# Interface substitutions in an antibody Fv modelled against a DUF2190 domain-containing protein

The target is a bacterial DUF2190 domain-containing protein: MKNFVQEGCYVEVTLPYARLSGEGVLVGTSLFGVCVVDGASGASINIHTEGVYDLTAATGAGTDAVVGAKAYWDNTNKRITPVATSNTYVGVFLAAKATADALARVRLNEMVV

The starting binder is an antibody Fv: VH: EVQLQQSGAELVKPGASVKLSCTASGFTVLINHIHWVKQRPEKGLEWIGRIFPGFGVIKYDPKFQDKATITADTSSNTAYLQLSSLTSEDTAVYYCAGGPSRWFMYWGQGTTLTVSS VL: DIQMTQSPASLSASVGETVTITCRASGNIDNNLAWYQQKQGKSPQLLVYNADILADGVPSRFSGSGSGTQYSLKINSLQPEDFGSYYCQHYDYRSFTFGGGTKLEIK

Predicted starting complex, target first:
Amino acid sequence: MKNFVQEGCYVEVTLPYARLSGEGVLVGTSLFGVCVVDGASGASINIHTEGVYDLTAATGAGTDAVVGAKAYWDNTNKRITPVATSNTYVGVFLAAKATADALARVRLNEMVV
Amino acid sequence: EVQLQQSGAELVKPGASVKLSCTASGFTVLINHIHWVKQRPEKGLEWIGRIFPGFGVIKYDPKFQDKATITADTSSNTAYLQLSSLTSEDTAVYYCAGGPSRWFMYWGQGTTLTVSS
Amino acid sequence: DIQMTQSPASLSASVGETVTITCRASGNIDNNLAWYQQKQGKSPQLLVYNADILADGVPSRFSGSGSGTQYSLKINSLQPEDFGSYYCQHYDYRSFTFGGGTKLEIK
Repeated sequence: MKNFVQEGCYVEVTLPYARLSGEGVLVGTSLFGVCVVDGASGASINIHTEGVYDLTAATGAGTDAVVGAKAYWDNTNKRITPVATSNTYVGVFLAAKATADALARVRLNEMVV
Repeated sequence: EVQLQQSGAELVKPGASVKLSCTASGFTVLINHIHWVKQRPEKGLEWIGRIFPGFGVIKYDPKFQDKATITADTSSNTAYLQLSSLTSEDTAVYYCAGGPSRWFMYWGQGTTLTVSS
Repeated sequence: DIQMTQSPASLSASVGETVTITCRASGNIDNNLAWYQQKQGKSPQLLVYNADILADGVPSRFSGSGSGTQYSLKINSLQPEDFGSYYCQHYDYRSFTFGGGTKLEIK
């Protein structure tokens, strides 16, 4: 009890940029989750590192994905993409995404790999 | 295909309350933001507030803090806007809009509310 | 806190012309800005988000630009279906503020 802080699927972080509750955030190089509350850059808030979320997705050529494809976070544009290069692995697509779809359903991978 | 279907037009008397609905298909209310927007012809678009049901976050513009109540029923995939103590200033078209982020990716068709004595 | 000043309030132009609509913020908004089109009798539709990212299905004749406090929506080679009202919107984690709107009329 004295060394328990919280459930590992919810972690307290310092936000690297402002977010709304329900938006994705990448903390450092590898810690990704969905913000539980709204926060300014520098605020201390909880993020949820597991579960299924709808997140903003990239559109256009090369952005389509099948169910079970790996999902990556483009931290420059703050969106989900199937493109691995220069992006961070964050989970898998749970619904097929056409190139025109701007929304992706993603199951978060709570593992850092 | 995403669709936000709003309830029909309302004609109500001053002092009453009204509850407007926004039912989603192809779009899961539990894990997305739903915003409400007021439009009067001479006043443009005004943001009322938003809900993110998955974490129970509800926020209002201060102008609407004592006028509006936003709720959601995740089992019916529906968000609600309740407006109380209606006056003629509440006569407007009300939109729901939503998405996973801060911009309004999808919009409902609007509900016309007329407050008339 | 942030006030959005949109100009012009109305604009008339001919098919084939290029038009520019501007929004000025009272402080730096770091590209946290969207543009919406509202055709008469219809709901608004997203055109641009994060200042310069075109929404899905929006024709390439639309483009957003700007930084800091100055932002623009440009429509190249204006088409008859482009008439209607245009709104900018600043968003931050606390509030969502629309510009006053621009009514675009096609001659």

The site combines target strand residues, including G22, E23, V34, C35, Y53, D54, T56 and L103, with loops around L20, D38 and A102. It offers nonpolar surface interspersed with charges, and the heavy-chain CDRs make most of the starting contacts. Binder residues are marked heavy or light, and numbering is sequential along each chain, without an antibody scheme. All structures and outcomes here are computed predictions about the interface, and none is measured. Each variant is compared with the baseline, the best design up to that point.

## 1. Heavy G54L

The heavy G54L variant gains predicted affinity. The original glycine in CDR-H2 has no lasting contact with the target, whereas leucine rests against target Y53. Nearby, heavy F55 loses contact with target V34. Covering the tyrosine ring with a nonpolar side chain probably outweighs that loss, and the substitution enters the baseline.

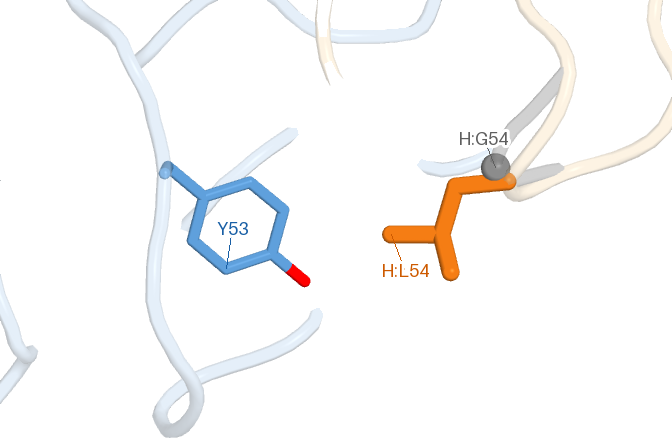
Heavy G54L is shown beside target Y53, with the old side chain in gray, the new one in orange and the target in blue. Only one of the repeated predictions is pictured each time, with dashes for its possible hydrogen bonds; the description keeps to bonds found in a majority of the models.

## 2. Heavy F52L/light F96Y

The heavy F52L/light F96Y change seems to hurt predicted binding. In CDR-H2, phenylalanine covers target S21 and G22, while leucine reaches only S21. In CDR-L3, tyrosine merely grazes target L20, against which phenylalanine sits closely. Among other shifts, heavy R102 loses its backbone hydrogen bond to target E23. Looser coverage of this stretch may explain the decline, but neither substitution is isolated, and both are dropped.

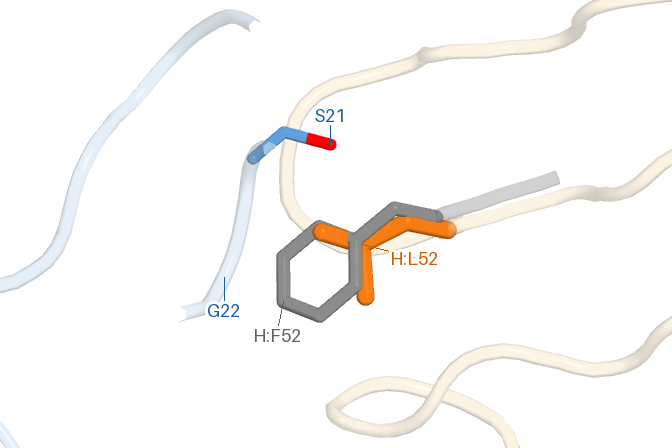
Heavy F52L is shown with target S21 and G22.

## 3. Heavy F55W

For heavy F55W, the prediction in brief is worse binding. This CDR-H2 phenylalanine lies against target C35, V36 and Y53, and tryptophan keeps those neighbours while adding V34 and H48. The contacts therefore do not explain the loss, although the larger ring may fit less comfortably. Phenylalanine stays.

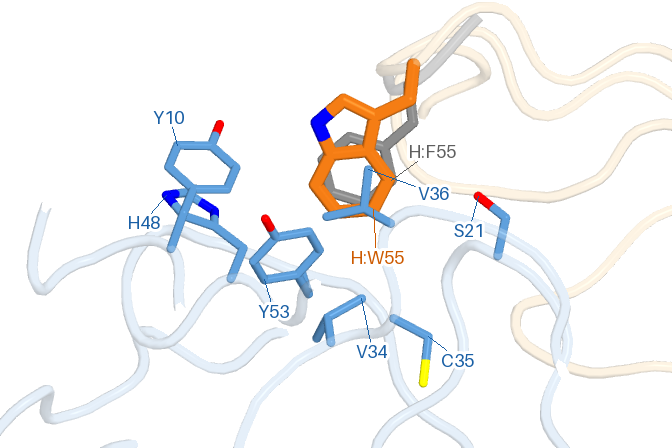
Heavy F55W is shown among target V34, C35, V36, H48 and Y53.

## 4. Heavy F55M

The heavy F55M variant is assessed here, and its modelled binding is far weaker than that of the baseline. Phenylalanine meets target C35, V36 and Y53, but methionine cannot be placed reliably, so its contacts are unknown. A flexible chain may be a poor replacement for a flat, rigid ring on this surface. The baseline is unchanged.

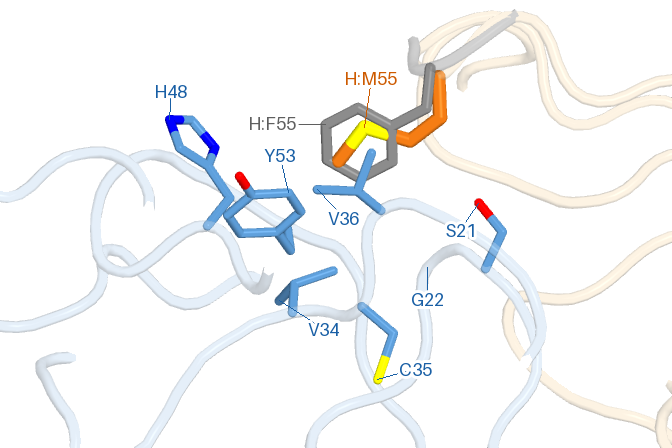
Heavy F55M is shown near target V34, C35, V36, H48 and Y53.

## 5. Light Y93H

The light Y93H variant is predicted to bind about as strongly as the baseline. The CDR-L3 tyrosine lies along target D38, G39 and A40, and histidine retains G39 and A40. The contact with D38 thus appears to contribute little, and a smaller ring seems adequate for this loop. The substitution is not adopted.

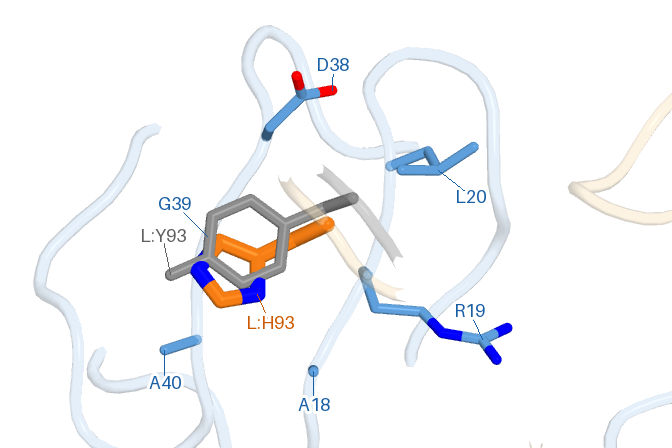
Light Y93H is shown with target A18 to L20 and D38 to A40.

## 6. Light Y49F

The light Y49F variant keeps its predicted affinity. This framework tyrosine only brushes target R79, and phenylalanine makes no persistent contact. Removing a hydroxyl so near the edge of the interface probably costs little. The baseline retains tyrosine.

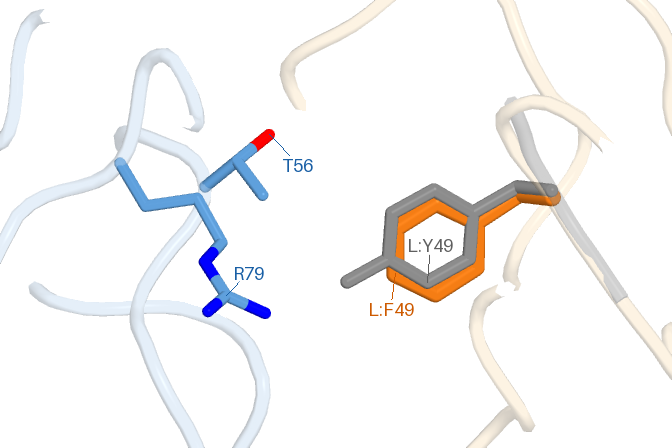
Light Y49F is shown with target T56 and R79.

## 7. Heavy H33F

The heavy H33F change seems to do little to computed binding. In CDR-H1, histidine contacts target L20 and G22 and forms a hydrogen bond to the backbone of S21. Phenylalanine gives up that bond but spreads across target L20 to E23, while heavy F55 regains target V34. Broader nonpolar contact may offset the lost polar one. Histidine is retained.

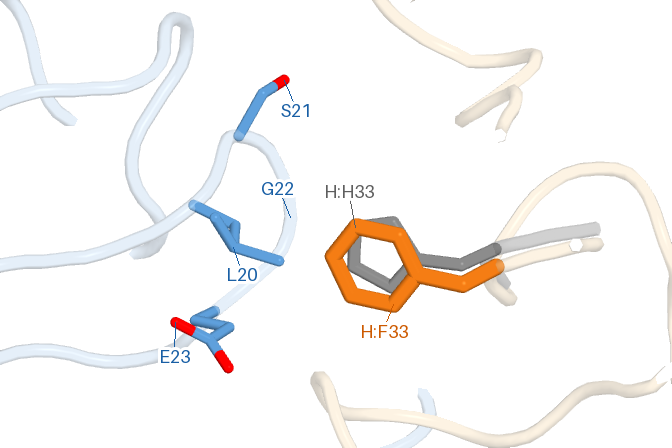
Heavy H33F is shown with target L20, S21, G22 and E23.

## 8. Heavy P100R

In short, heavy P100R is expected to bind worse. The CDR-H3 proline nestles against target L55, T56 and L103. Arginine keeps T56 and L103 and adds a hydrogen bond to T56, but contacts shift across the interface. Although some are gained, heavy F27 leaves target L103, heavy F52 leaves target S21, and heavy R102 loses its backbone bond to target E23. Proline restricts backbone motion and may hold the loop in a useful shape, so the new bond could come at a wider cost. The variant is set aside.

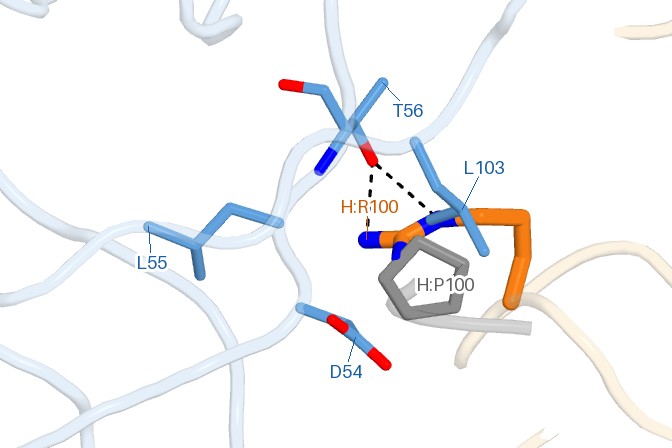
Heavy P100R is shown with target D54, L55, T56 and L103.

## 9. Heavy I31F/N32T

For the heavy I31F/N32T variant, predicted binding is stronger than that of the baseline. In CDR-H1, isoleucine contacts target Y53 and D54, and phenylalanine extends along the strand to V52. The neighbouring asparagine's hydrogen bond to target D54 disappears, with threonine only skimming target L103.

Elsewhere, heavy P100 gains a backbone hydrogen bond to target T56, and heavy F55 exchanges target Y53 for V34 and H48. Heavy F27 parts from target L103, and heavy T28 loses its bond to target R105. The gain may reflect better seating of the heavy-chain loops, but it cannot be assigned to either substitution. Both join heavy G54L in the baseline.

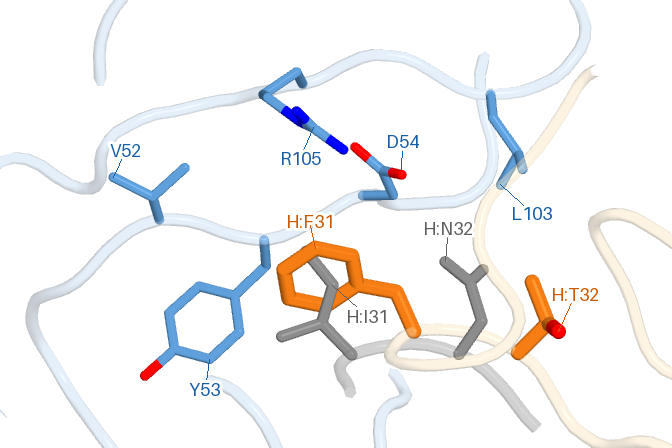
Heavy I31F/N32T is shown with target V52, Y53, D54, L103 and R105.

## 10. Light Y93L

In the model, the light Y93L variant seems to bind about as strongly as the baseline. Tyrosine now touches target A18, G39 and A40, and leucine does the same. These small residues apparently require neither an aromatic ring nor a hydroxyl from their partner. Tyrosine remains.

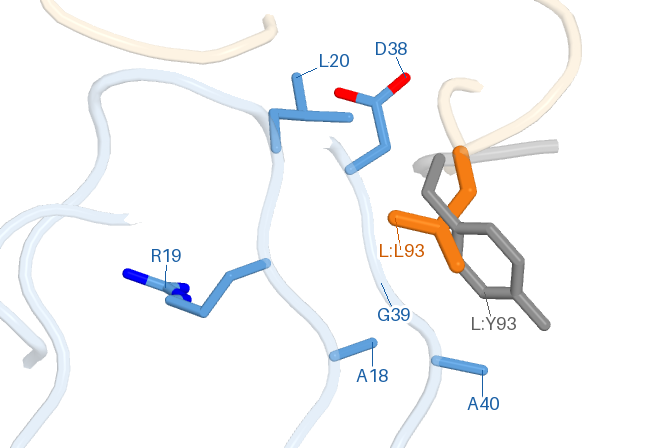
Light Y93L is shown with target A18 to L20 and D38 to A40.

## 11. Heavy F31M/light Y93W

The heavy F31M/light Y93W variant retains its computed affinity. Methionine preserves phenylalanine's contacts with target Y53 and D54 but loses V52, while tryptophan meets target A18, G39 and A40 just as tyrosine does. Unless opposing effects cancel, both positions tolerate another large hydrophobic side chain, and reaching target V52 is dispensable. Neither substitution is carried forward.

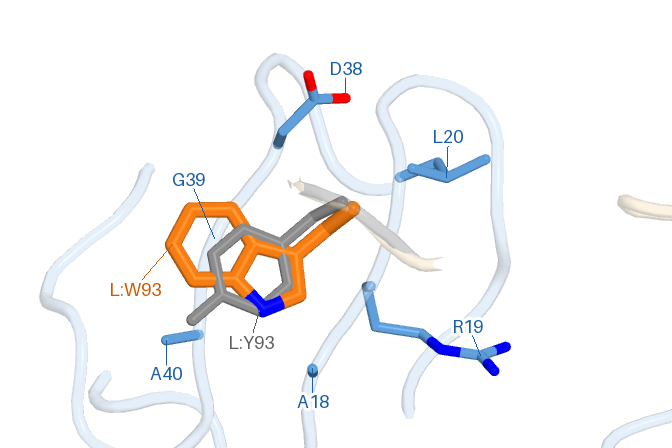
Light Y93W is shown with target A18 to L20 and D38 to A40.

## 12. Heavy L54A/P100Q

The heavy L54A/P100Q change appears to hurt predicted binding severely. Alanine loses leucine's hold on target Y53. Proline's backbone bond to target T56 and its close fit against A102 and L103 give way to a glutamine that touches T56 and bonds to the A102 backbone. Among further rearrangements, heavy F31 leaves target D54 and heavy F52 leaves target S21. Reduced nonpolar contact and a looser CDR-H3 could both contribute, and the pair is discarded.

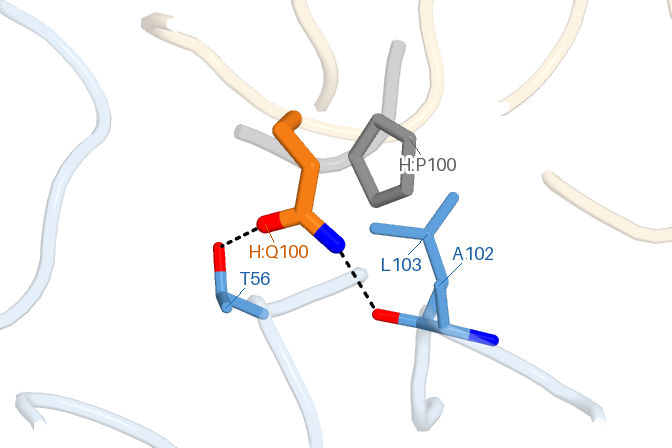
Heavy P100Q is shown with target T56, A102 and L103.

## 13. Heavy P100F/light Y93V

The prediction for heavy P100F/light Y93V is much worse binding. Phenylalanine contacts target T56, A102 and L103 but lacks the backbone bond seen with proline. Valine trades tyrosine's contacts with target A18 and A40 for R19 and L20, and heavy F55 loses target H48. The earlier tolerance at light position 93 makes removal of proline the likelier cause, although the branched valine may share responsibility. The baseline stands.

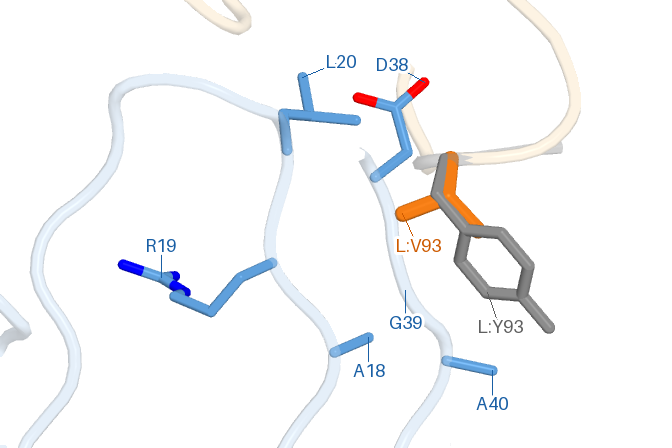
Light Y93V is shown with target A18 to L20 and D38 to A40.

## 14. Heavy P100D

With heavy P100D, computed binding is far weaker than that of the baseline. Aspartate forms a hydrogen bond to target T56 but abandons proline's contacts with A102 and L103, and heavy R102 separates from target L20. A new salt bridge from heavy K59 to target D38 and a bond from heavy S101 to target E23 do not compensate. Proline's shape again seems important, and a carboxylate may be especially costly beside this nonpolar patch. Proline is kept.

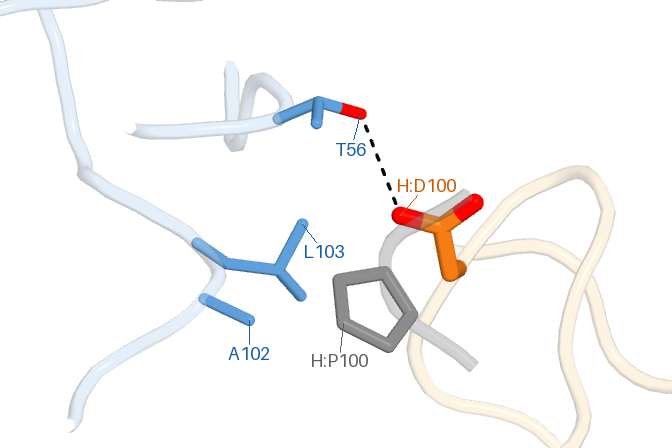
Heavy P100D is shown with target T56, A102 and L103.

## 15. Heavy F55A/light F96Y

The heavy F55A/light F96Y variant is predicted to bind far less strongly than the baseline. Heavy F55 spans target V34, C35, V36 and H48, whereas alanine scarcely reaches V36. Light F96Y again loosens contact with target L20. Loss of the heavy-chain ring plausibly matters, as with heavy F55M, but the tyrosine's share is unresolved. Neither substitution is kept.

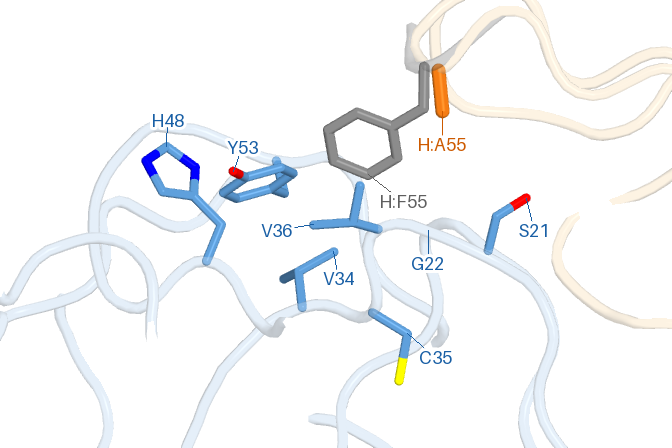
Heavy F55A is shown near target V34, C35, V36, H48 and Y53.

## 16. Heavy F52Y/R102S

The heavy F52Y/R102S variant loses predicted affinity. Tyrosine preserves phenylalanine's contacts with target S21 and G22. The CDR-H3 arginine, despite lying near the like charge of target R19, forms a salt bridge with E23, bonds to the A18 backbone and lies along L20. Serine makes only glancing contact with target L20 and E23, and heavy P100 loses its backbone bond to target T56. Losing arginine's reach and charge is the likelier explanation, though it is not tested alone. The pair is not adopted.

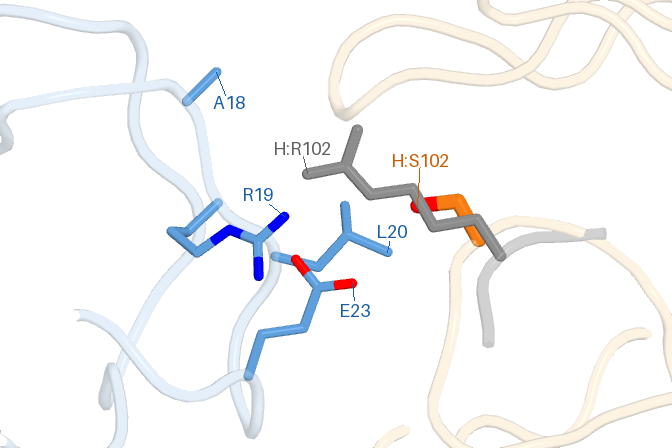
Heavy R102S is shown with target A18, R19, L20 and E23.

## The resulting design and the target's preferences

The best design carries heavy I31F/N32T/G54L and is predicted to bind far better than the starting Fv, through a confidently modelled interface.

Its sequence is: VH: EVQLQQSGAELVKPGASVKLSCTASGFTVLFTHIHWVKQRPEKGLEWIGRIFPLFGVIKYDPKFQDKATITADTSSNTAYLQLSSLTSEDTAVYYCAGGPSRWFMYWGQGTTLTVSS VL: DIQMTQSPASLSASVGETVTITCRASGNIDNNLAWYQQKQGKSPQLLVYNADILADGVPSRFSGSGSGTQYSLKINSLQPEDFGSYYCQHYDYRSFTFGGGTKLEIK

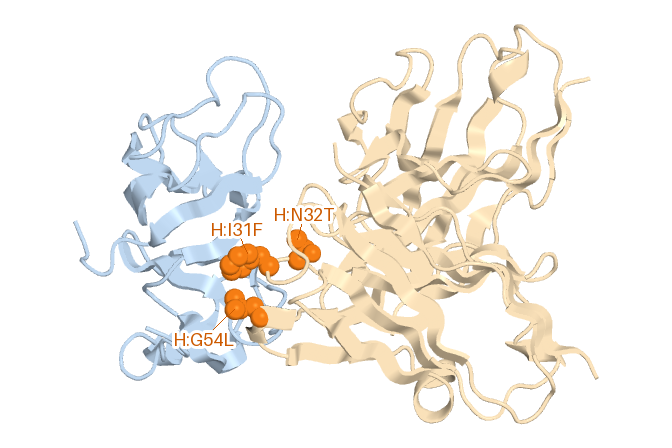
The final complex is shown with the target in pale blue, the binder in pale orange and the substituted side chains as orange spheres.

The predictions favor hydrophobic coverage of the target strands: leucine at heavy 54 against target Y53, and phenylalanine at heavy 55 over target V34 to V36 and H48. They also favor a large nonpolar residue at heavy 31 together with threonine at heavy 32, and proline at heavy 100 beside target T56, A102 and L103. Around target L20 to E23, they support keeping heavy F52, the long, positively charged heavy R102 and light F96, although that evidence comes from paired substitutions. Heavy R50 supplies an untested salt bridge to target D38.

Heavy 33 and light 49 accept phenylalanine, and light 93 accepts several medium or large side chains, without predicted benefit. The changes to avoid are replacing heavy P100, even for a new hydrogen bond, and exchanging heavy F55 for a larger, smaller or more flexible side chain.